# Mutating a minibinder against a Tessaracoccus YbjN domain-containing protein

Our target is a YbjN domain-containing protein from Tessaracoccus.

Target sequence: MPDAVAPHPEFADDAATLAPITHERLVATLESMAFDFEEDDGVLTALIEGGHPCWFSITGPNDEEIALNIQARWRPSLDVSNLAQAFQTVNDWNGTQIFPRAITVPDENDNCVFVADFTQDFDRGVTDLQLENAIAVALTTTMNFLEYLNAQFPDALDDDYGFTGDDQPSAQ

Starting minibinder sequence: SLIDELIEAGERLVEETEGVDPKYSEFMLRILKIILEDGDLDDEEKIQFYSDMKDQYYTYVEFEKYR

Predicted starting complex, target first:
């Protein structure tokens, strides 16, 4: 058996062992999931469906590296005339969904950018199975949020994406 | 007035919160004033907008702790 005999466990003993979350383990887990990402100067990035940038890191208070952080930015920016709707949209999301946490930030032109933030503390360590599950949950819930934004602000979408929204009466 | 009360509440929120990028705080206060003064919101909608903005402000503060 090739690399398939490596511990990809349902209940394998090594996968149940708690160990510190580290950059190397994060990279190895993303690779084992066959997820397309780039590493440049220690920064882990990807584009998820729709061209939305995504970042993976290990963060924590006081420069401690104890938490998995996965952020995504909804690719369009919205001008200030949309801000009441933007805040209402993210507040509705945060009031009904556990992950991701939605935030709005200004870009350099004072336009509104939506950011999804998934943070989970592993200060007491994490198993390989738990780390894979956390990443999968983060990506799935983030995609759901990005699709929710697509439905709320359809005019902001780039026609170059080429999805079938024109064939549906409503994209939400 | 309600508008004045909500703007003052926003100013206290920013003043009481340390370690936040001043550009973000200035942006949030400017938006608060624009929407409350020039938006076509009734009083209930004004209160809800302030609440939504405050929730976003606290979310940003939590975000800053982990960067």
């Amino acid at each position: 058996m090739p690399d398939a005999v490596a511990p990809h466990p349902e209940f394998a003993d090594d996968a149940a062992t708690l160990a510190p979350i580290t950059h190397e383990r994060l990279v190895a887990t993303l690779e084992s999931m066959a997820f397309d990402f780039e590493e440049d100067d220690g920064v882990l990035t990807a584009l998820i469906e729709g061209g939305h940038p995504c970042w993976f890191s290990i963060t924590g208070p006081n420069d401690e590296e104890i938490a998995l952080n996965i952020q995504a930015r909804w690719r369009p920016s919205l001008d200030v005339s949309n801000l009441a709707q933007a805040f209402q949209t993210v507040n509705d999301w945060n009031g009904t969904q556990i992950f991701p946490r939605a935030i709005t930030v200004p870009d350099e032109n004072d336009n509104c950018v939506f950011v999804a933030d998934f943070t989970q503390d592993f200060d007491r360590g994490v198993t390989d199975l738990q780390l894979e599950n956390a990443i999968a949950v983060a990506l799935t819930t983030t995609m759901n949020f990005l699709e929710y934004l697509n439905a709320q602000f359809p005019d902001a979408l780039d026609d170059d994406y080429g999805f079938t929204g024109d064939d549906q009466p409503s994209a939400q | 007035s309600l508008i004045d009360e909500l703007i003052e509440a926003g100013e206290r929120l920013v003043e009481e919160t340390e370690g936040v990028d001043p550009k973000y705080s200035e942006f949030m206060l400017r938006i608060l004033k624009i929407i409350l003064e020039d938006g076509d919101l009734d009083d209930e909608e004004k209160i809800q907008f302030y609440s939504d903005m405050k929730d976003q402000y606290y979310t940003y503060v939590e975000f800053e702790k982990y960067r």

Every structure here, and every verdict on whether a mutation helps, harms or maintains binding, is computed rather than measured.

1. We begin with F63N, made in the starting design, which serves as the parent sequence until a variant outranks it. Phe63, on the binder's third helix, rests against the target's Gln71, Ile103 and Asp117. The variant ranks about level with the parent sequence. Asn63 keeps only Asp117, while the binder's Phe27 gains target Val105 and Cys112 and its Tyr24 leaves target Pro106. These gains and losses may offset each other, and we keep Phe63.

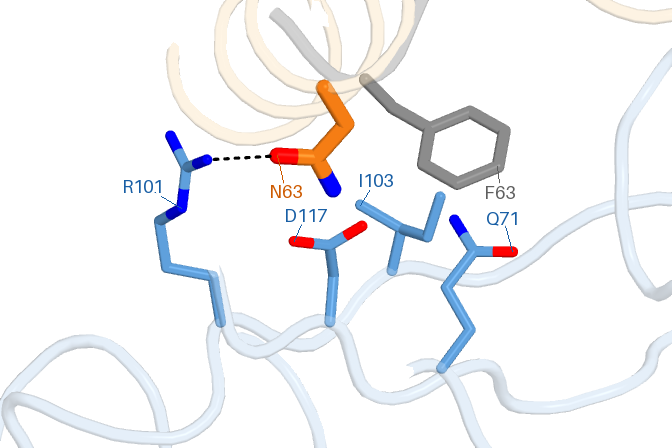
F63N is shown with the old side chain in gray, the new one in orange, and target residues Gln71, Arg101, Ile103 and Asp117 in blue. Dashes in these pictures mark polar contacts in a single prediction; the text follows the consensus of the predictions, so the two can differ.

2. D52S shortens an aspartate on the same helix that lies against the target's Phe87 and Asn91 and hydrogen-bonds to the latter. The modelled interface holds steady, and the parent sequence stays. Ser52 touches Asn91 without the hydrogen bond. Elsewhere, binder Phe27 picks up target Thr104, Val105 and Cys112, while binder Tyr24 and Phe49 lose target Pro106 and Ala84, respectively. A small polar residue seems to suffice here, with or without a charge.

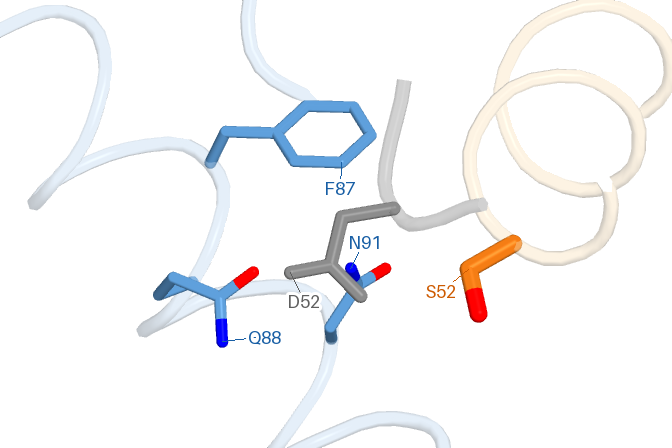
D52S is shown beside the target's Phe87, Gln88 and Asn91.

3. Y24L takes us to the binder's second helix, where Tyr24 leans on the target's Pro106. The ranking is essentially unchanged, so the tyrosine stays. Leu24 only grazes the proline, but binder Tyr60 now meets target Ile103, and binder Phe63 meets target Arg101. Close contact between position 24 and that proline appears to be dispensable.

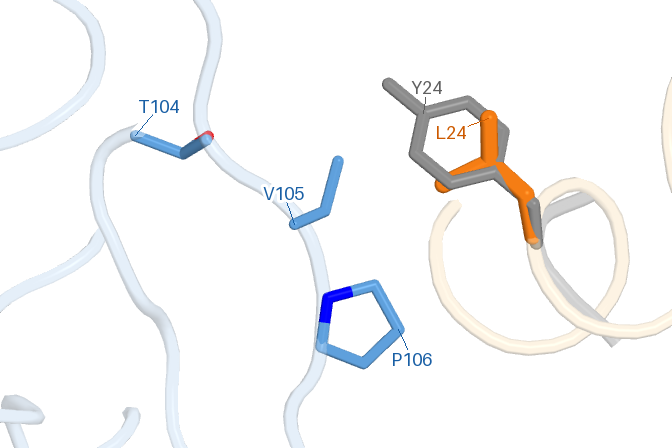
Y24L is shown with the target's Thr104, Val105 and Pro106.

4. With D52F, an aromatic ring replaces the aspartate that touches target Phe87 and hydrogen-bonds to target Asn91. This variant ranks lower and is dropped. The prediction cannot place the binder reliably, so we have no new contacts to examine. Since serine also gives up the charge and the hydrogen bond at no evident cost, the likelier problem is the ring's bulk or its nonpolar character.

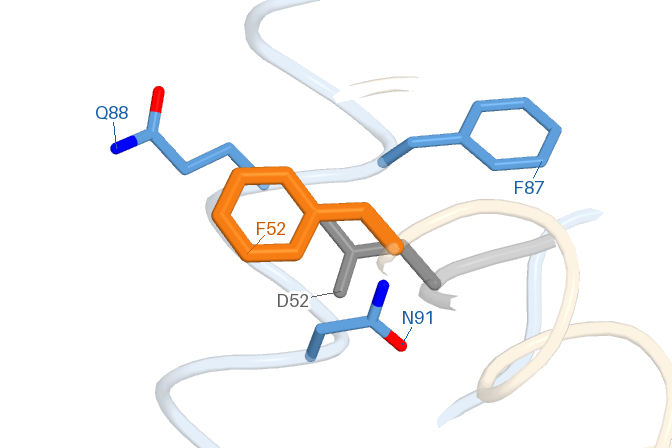
D52F is shown with the target's Phe87, Gln88 and Asn91.

5. Q48M changes a glutamine on the third helix that has no consistent contact with the target. The modelled interface neither improves nor deteriorates appreciably, and we keep the glutamine. Methionine finds no regular partner either, presumably because this position offers a nonpolar side chain little target surface to cover.

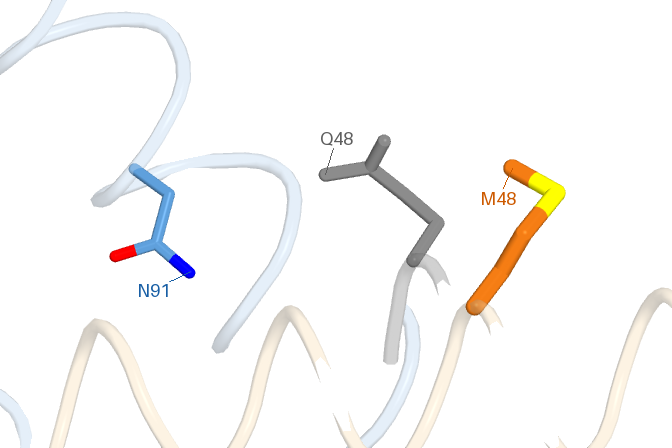
Q48M is shown with the target's Asn91.

6. Y24E puts a carboxylate in place of the binder ring that rests on target Pro106. Here the modelled interface deteriorates, and the mutation is set aside. No dependable arrangement of the complex emerges. Leucine is tolerated at this position, so the cost probably comes from bringing a negative charge to the largely nonpolar surface around the target's Val105 and Pro106.

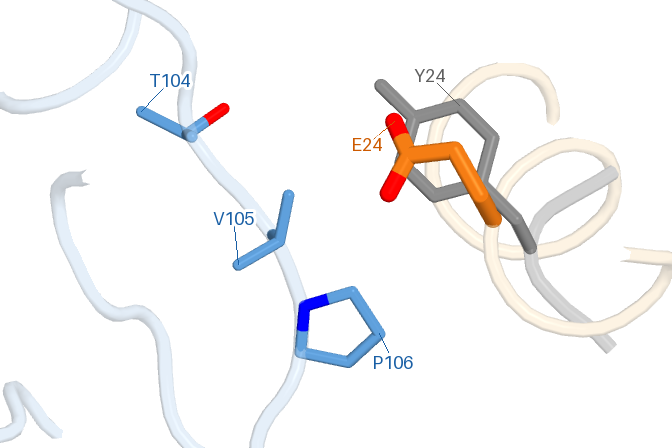
Y24E is shown beside the target's Thr104, Val105 and Pro106.

7. In D55F, the residue replaced is an aspartate on the third helix that just brushes the target's Asn91. The variant ranks alongside the parent sequence and is not adopted. Phe55 does settle against Asn91, but laying a ring over a polar amide may offer little reward. A closer contact need not mean a better predicted interface.

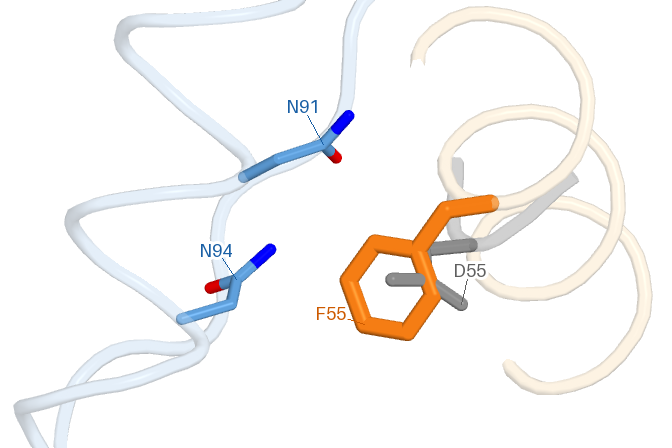
D55F is shown with the target's Asn91 and Asn94.

8. Y60V trims a tyrosine on the third helix that lies against the target's Val105. We see no real change in rank, and Tyr60 remains. Val60 contacts Ile103 instead, on the same target strand. One hydrophobic contact apparently stands in for another, so the aromatic ring and its hydroxyl look optional in this background.

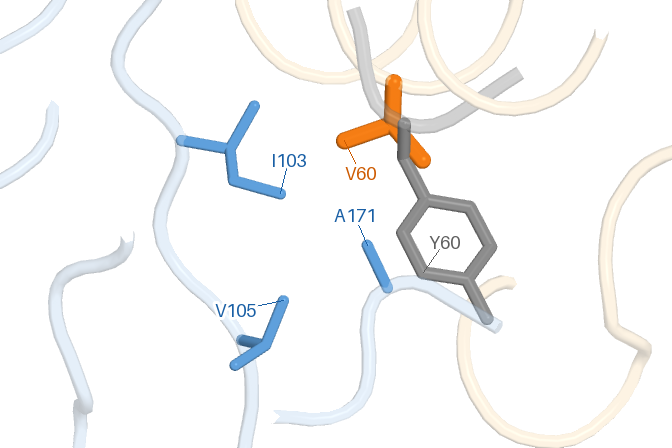
Y60V is shown with the target's Ile103, Val105 and Ala171.

9. I35T makes a position on the second helix smaller and more polar, and the isoleucine there has no persistent target partner. The modelled interface is about as good as before, which leaves the parent sequence in place. Thr35 has no such partner either, which probably explains the indifference. Binder Tyr60 gains a contact with target Ile103, to no evident benefit.

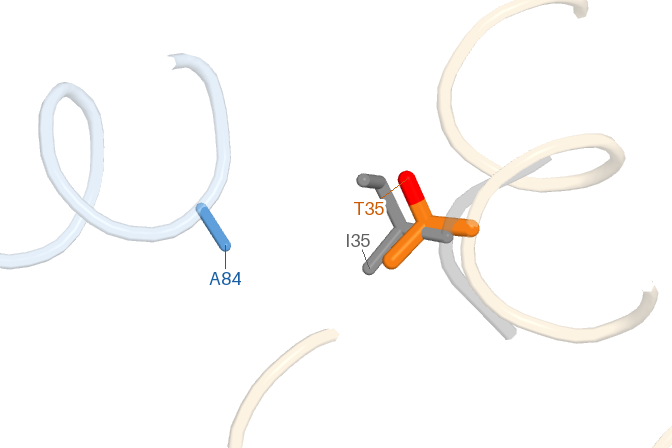
I35T is shown with the target's Ala84.

10. Y24F removes only the hydroxyl from the binder tyrosine that sits on target Pro106. The result is roughly a tie, and we retain the tyrosine. Phe24 lies against target Val105 instead, and binder Tyr60 again reaches target Ile103. Taken with leucine and glutamate, this suggests that position 24 accepts several sizeable, uncharged side chains.

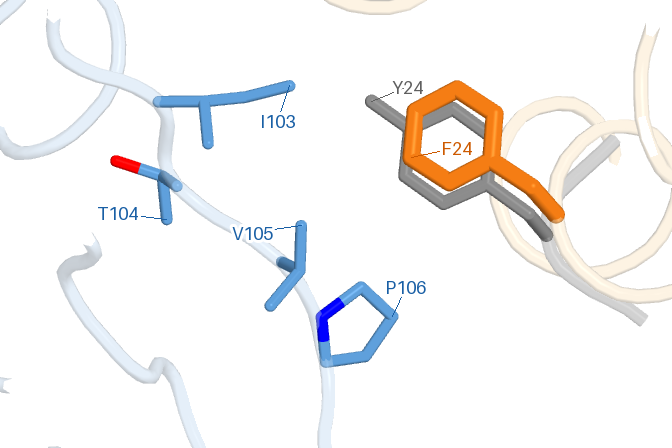
Y24F is shown with the target's Ile103, Thr104, Val105 and Pro106.

11. M53A cuts back a methionine on the third helix that contacts the target's Phe87. The modelled interface improves, and this variant becomes the parent sequence. Ala53 still touches Phe87, and binder Tyr24 now hydrogen-bonds to the backbone of target Thr104. A plausible reading is that a methyl group supplies enough contact, while removing the long, flexible chain lets the neighbouring residues fit better.

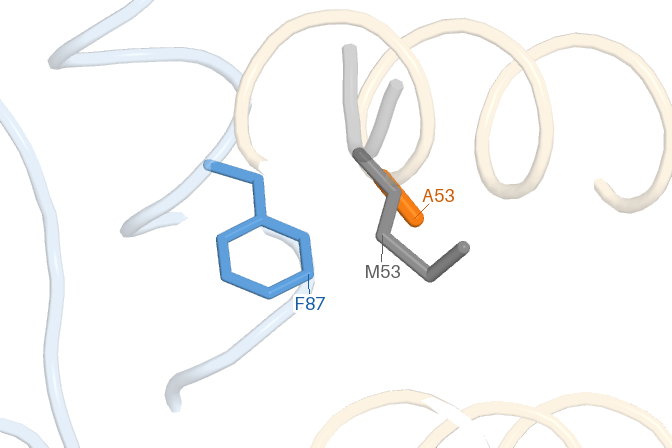
M53A is shown beside the target's Phe87.

12. Y60A, made on top of M53A, applies the same truncation to the binder tyrosine resting on target Val105. The variant ranks far lower and is discarded. Ala60 scarcely reaches target Ile103. The binder also loses the hydrogen bond from its Tyr24 to target Thr104, and its Met28 parts from target Phe87. Valine's tolerance here suggests that the position needs some minimum of nonpolar bulk, although that comparison spans two different parent sequences.

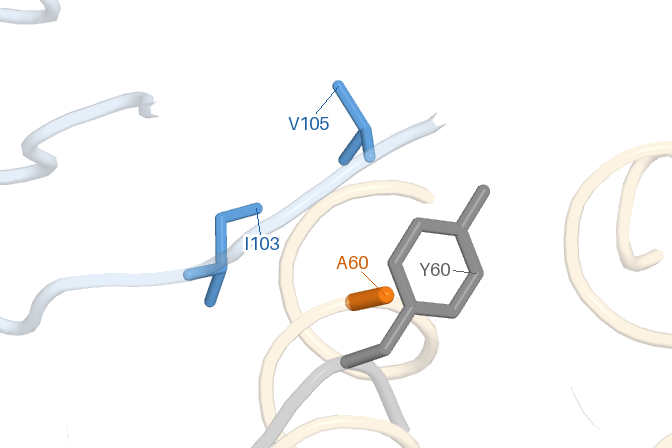
Y60A is shown with the target's Ile103 and Val105.

13. I31Q places a polar amide on the second helix, where Ile31 currently touches the target's Leu83 and Phe87. The modelled interface improves greatly, and M53A+I31Q is now the parent sequence. Gln31 lies against target Val80 and Leu83. The binder's Phe27, Ile35 and Tyr66 gain contacts with the target's Asp110, Leu83 and Thr59, respectively, while its Met28 and Tyr60 lose target Phe87 and Val105. No hydrogen bond from the glutamine to the target appears. Perhaps its methylene groups cover the nonpolar surface while the amide stays in water, allowing the binder to seat differently, but the contacts do not fully explain so large a gain.

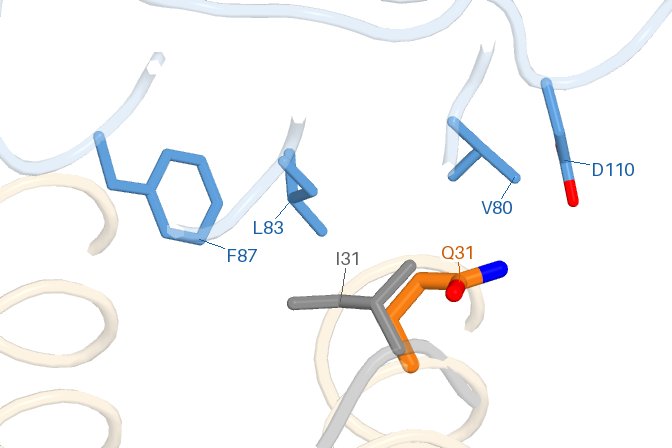
I31Q is shown with the target's Val80, Leu83, Phe87 and Asp110.

14. E26R reverses the charge of a glutamate on the second helix that makes no sustained contact with the target. The modelled interface deteriorates sharply, so Glu26 stays. Arg26 has no regular target partner either. Binder Tyr24 loses its hydrogen bond to target Thr104 and binder Tyr66 leaves target Ala67, while the binder's Met28, Tyr60 and Phe63 gain the target's Phe87, Val105 and Val115, respectively. Direct contacts cannot account for this result. One possibility is that Glu26 steadies its own helix between Lys23 and Arg30, where an arginine would crowd positive charges together.

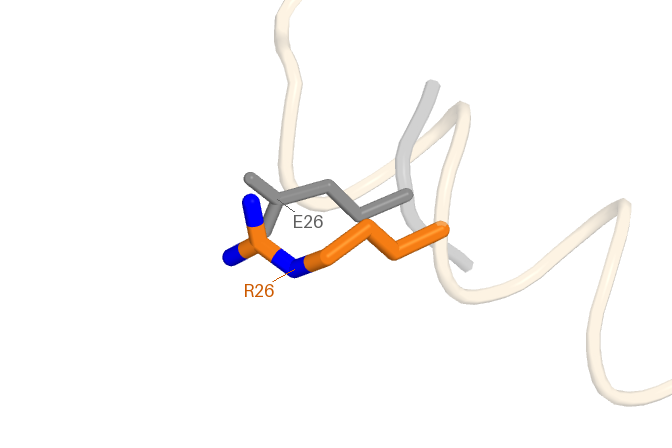
E26R is shown on the binder, with no target residue near enough to be drawn.

15. F49I swaps a ring for a branched chain on the third helix, where Phe49 covers the target's Ala84 and Phe87. This one ranks lower, and we keep the phenylalanine. Ile49 makes no lasting contact with the target. The hydrogen bond from binder Tyr24 disappears and binder Tyr66 loses target Thr59 and Ala67, although binder Tyr60 regains target Val105. Being hydrophobic is apparently not enough here, and the ring's reach and flat shape probably matter.

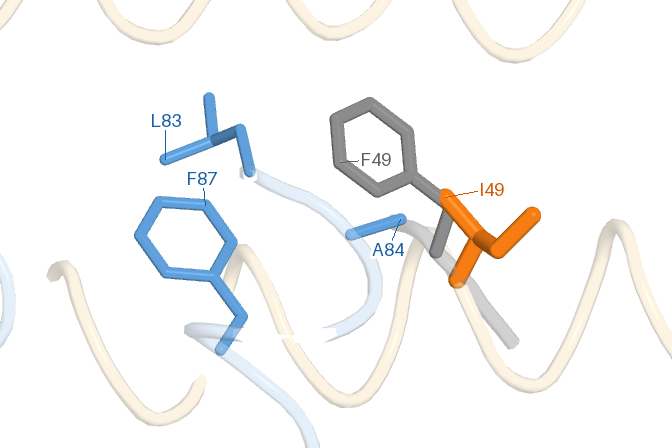
F49I is shown with the target's Leu83, Ala84 and Phe87.

16. R30M replaces an arginine on the second helix that forms a salt bridge with the target's Asp110. The variant ranks much lower than the parent sequence and is not carried forward. Met30 only skims target Val80 and Leu83, and the binder shifts position. Its Lys23 now touches target Pro106, hydrogen-bonds to the backbone of target Asp107 and takes over the salt bridge to Asp110. Meanwhile, binder Tyr24 loses target Thr104 and Pro106, and binder Phe27 loses Asp110. The original salt bridge seems to help align the helix, a job that the same charge pairing from another position does not do.

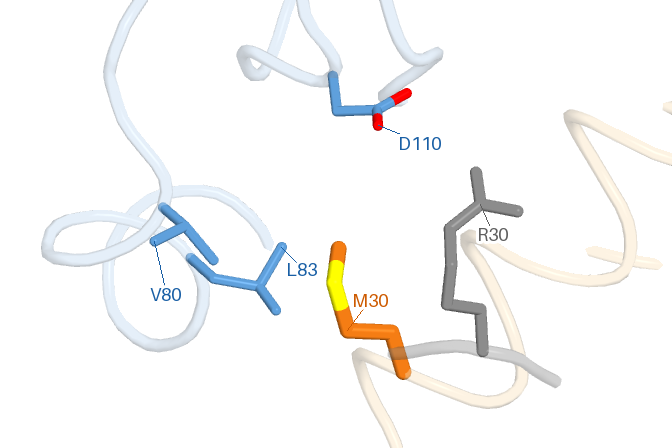
R30M is shown with the target's Val80, Leu83 and Asp110.

The best design overall is therefore M53A+I31Q, which ranks far higher than the starting design and has a confidently predicted interface.

Final sequence: SLIDELIEAGERLVEETEGVDPKYSEFMLRQLKIILEDGDLDDEEKIQFYSDAKDQYYTYVEFEKYR

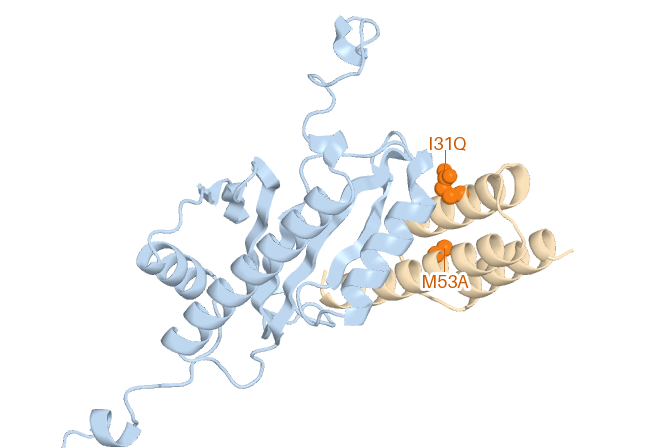
The whole final complex is shown with the target in pale blue, the binder in pale orange, and the side chains changed by M53A+I31Q as orange spheres.

So what does this target want from a binder? Along the target helix bearing Val80, Leu83, Ala84 and Phe87, the predictions favor side chains matched in size to their sites. The binder's Phe27, Gln31 and Ile35 gather around target Leu83, and glutamine is much preferred to isoleucine at position 31. Against target Phe87, the preference is for an aromatic ring at binder position 49 and a small side chain at 53. Position 52, beside target Asn91, accepts a small polar residue.

Along the target strand from Ile103 to Pro106, the predictions favor a sizeable uncharged residue at binder position 24 and more nonpolar bulk than alanine at 60. The hydrogen bond from Tyr24 to the backbone of target Thr104 looks worth preserving, since every lower-ranked variant made after it appears has lost it, though no variant isolates its contribution. Just beyond, target Asp110 is best met by a positive charge at binder position 30.

The rest of the modelled interface comes from the binder's third helix. Its Gln56 hydrogen-bonds to target Asn91 and the backbone of target Thr104, its Thr59 touches target Ile103, and its Tyr66 lies by target Gly60 and Pro61 while hydrogen-bonding to target Asp121. None of these is varied, so their preferences remain untested, whereas binder Phe63 tolerates asparagine in the starting design.

Finally, the predictions argue against glutamate at binder position 24, arginine at 26, methionine at 30, isoleucine at 49, phenylalanine at 52 and alanine at 60. They also give no reward for extra hydrophobicity at the peripheral positions 48 and 55.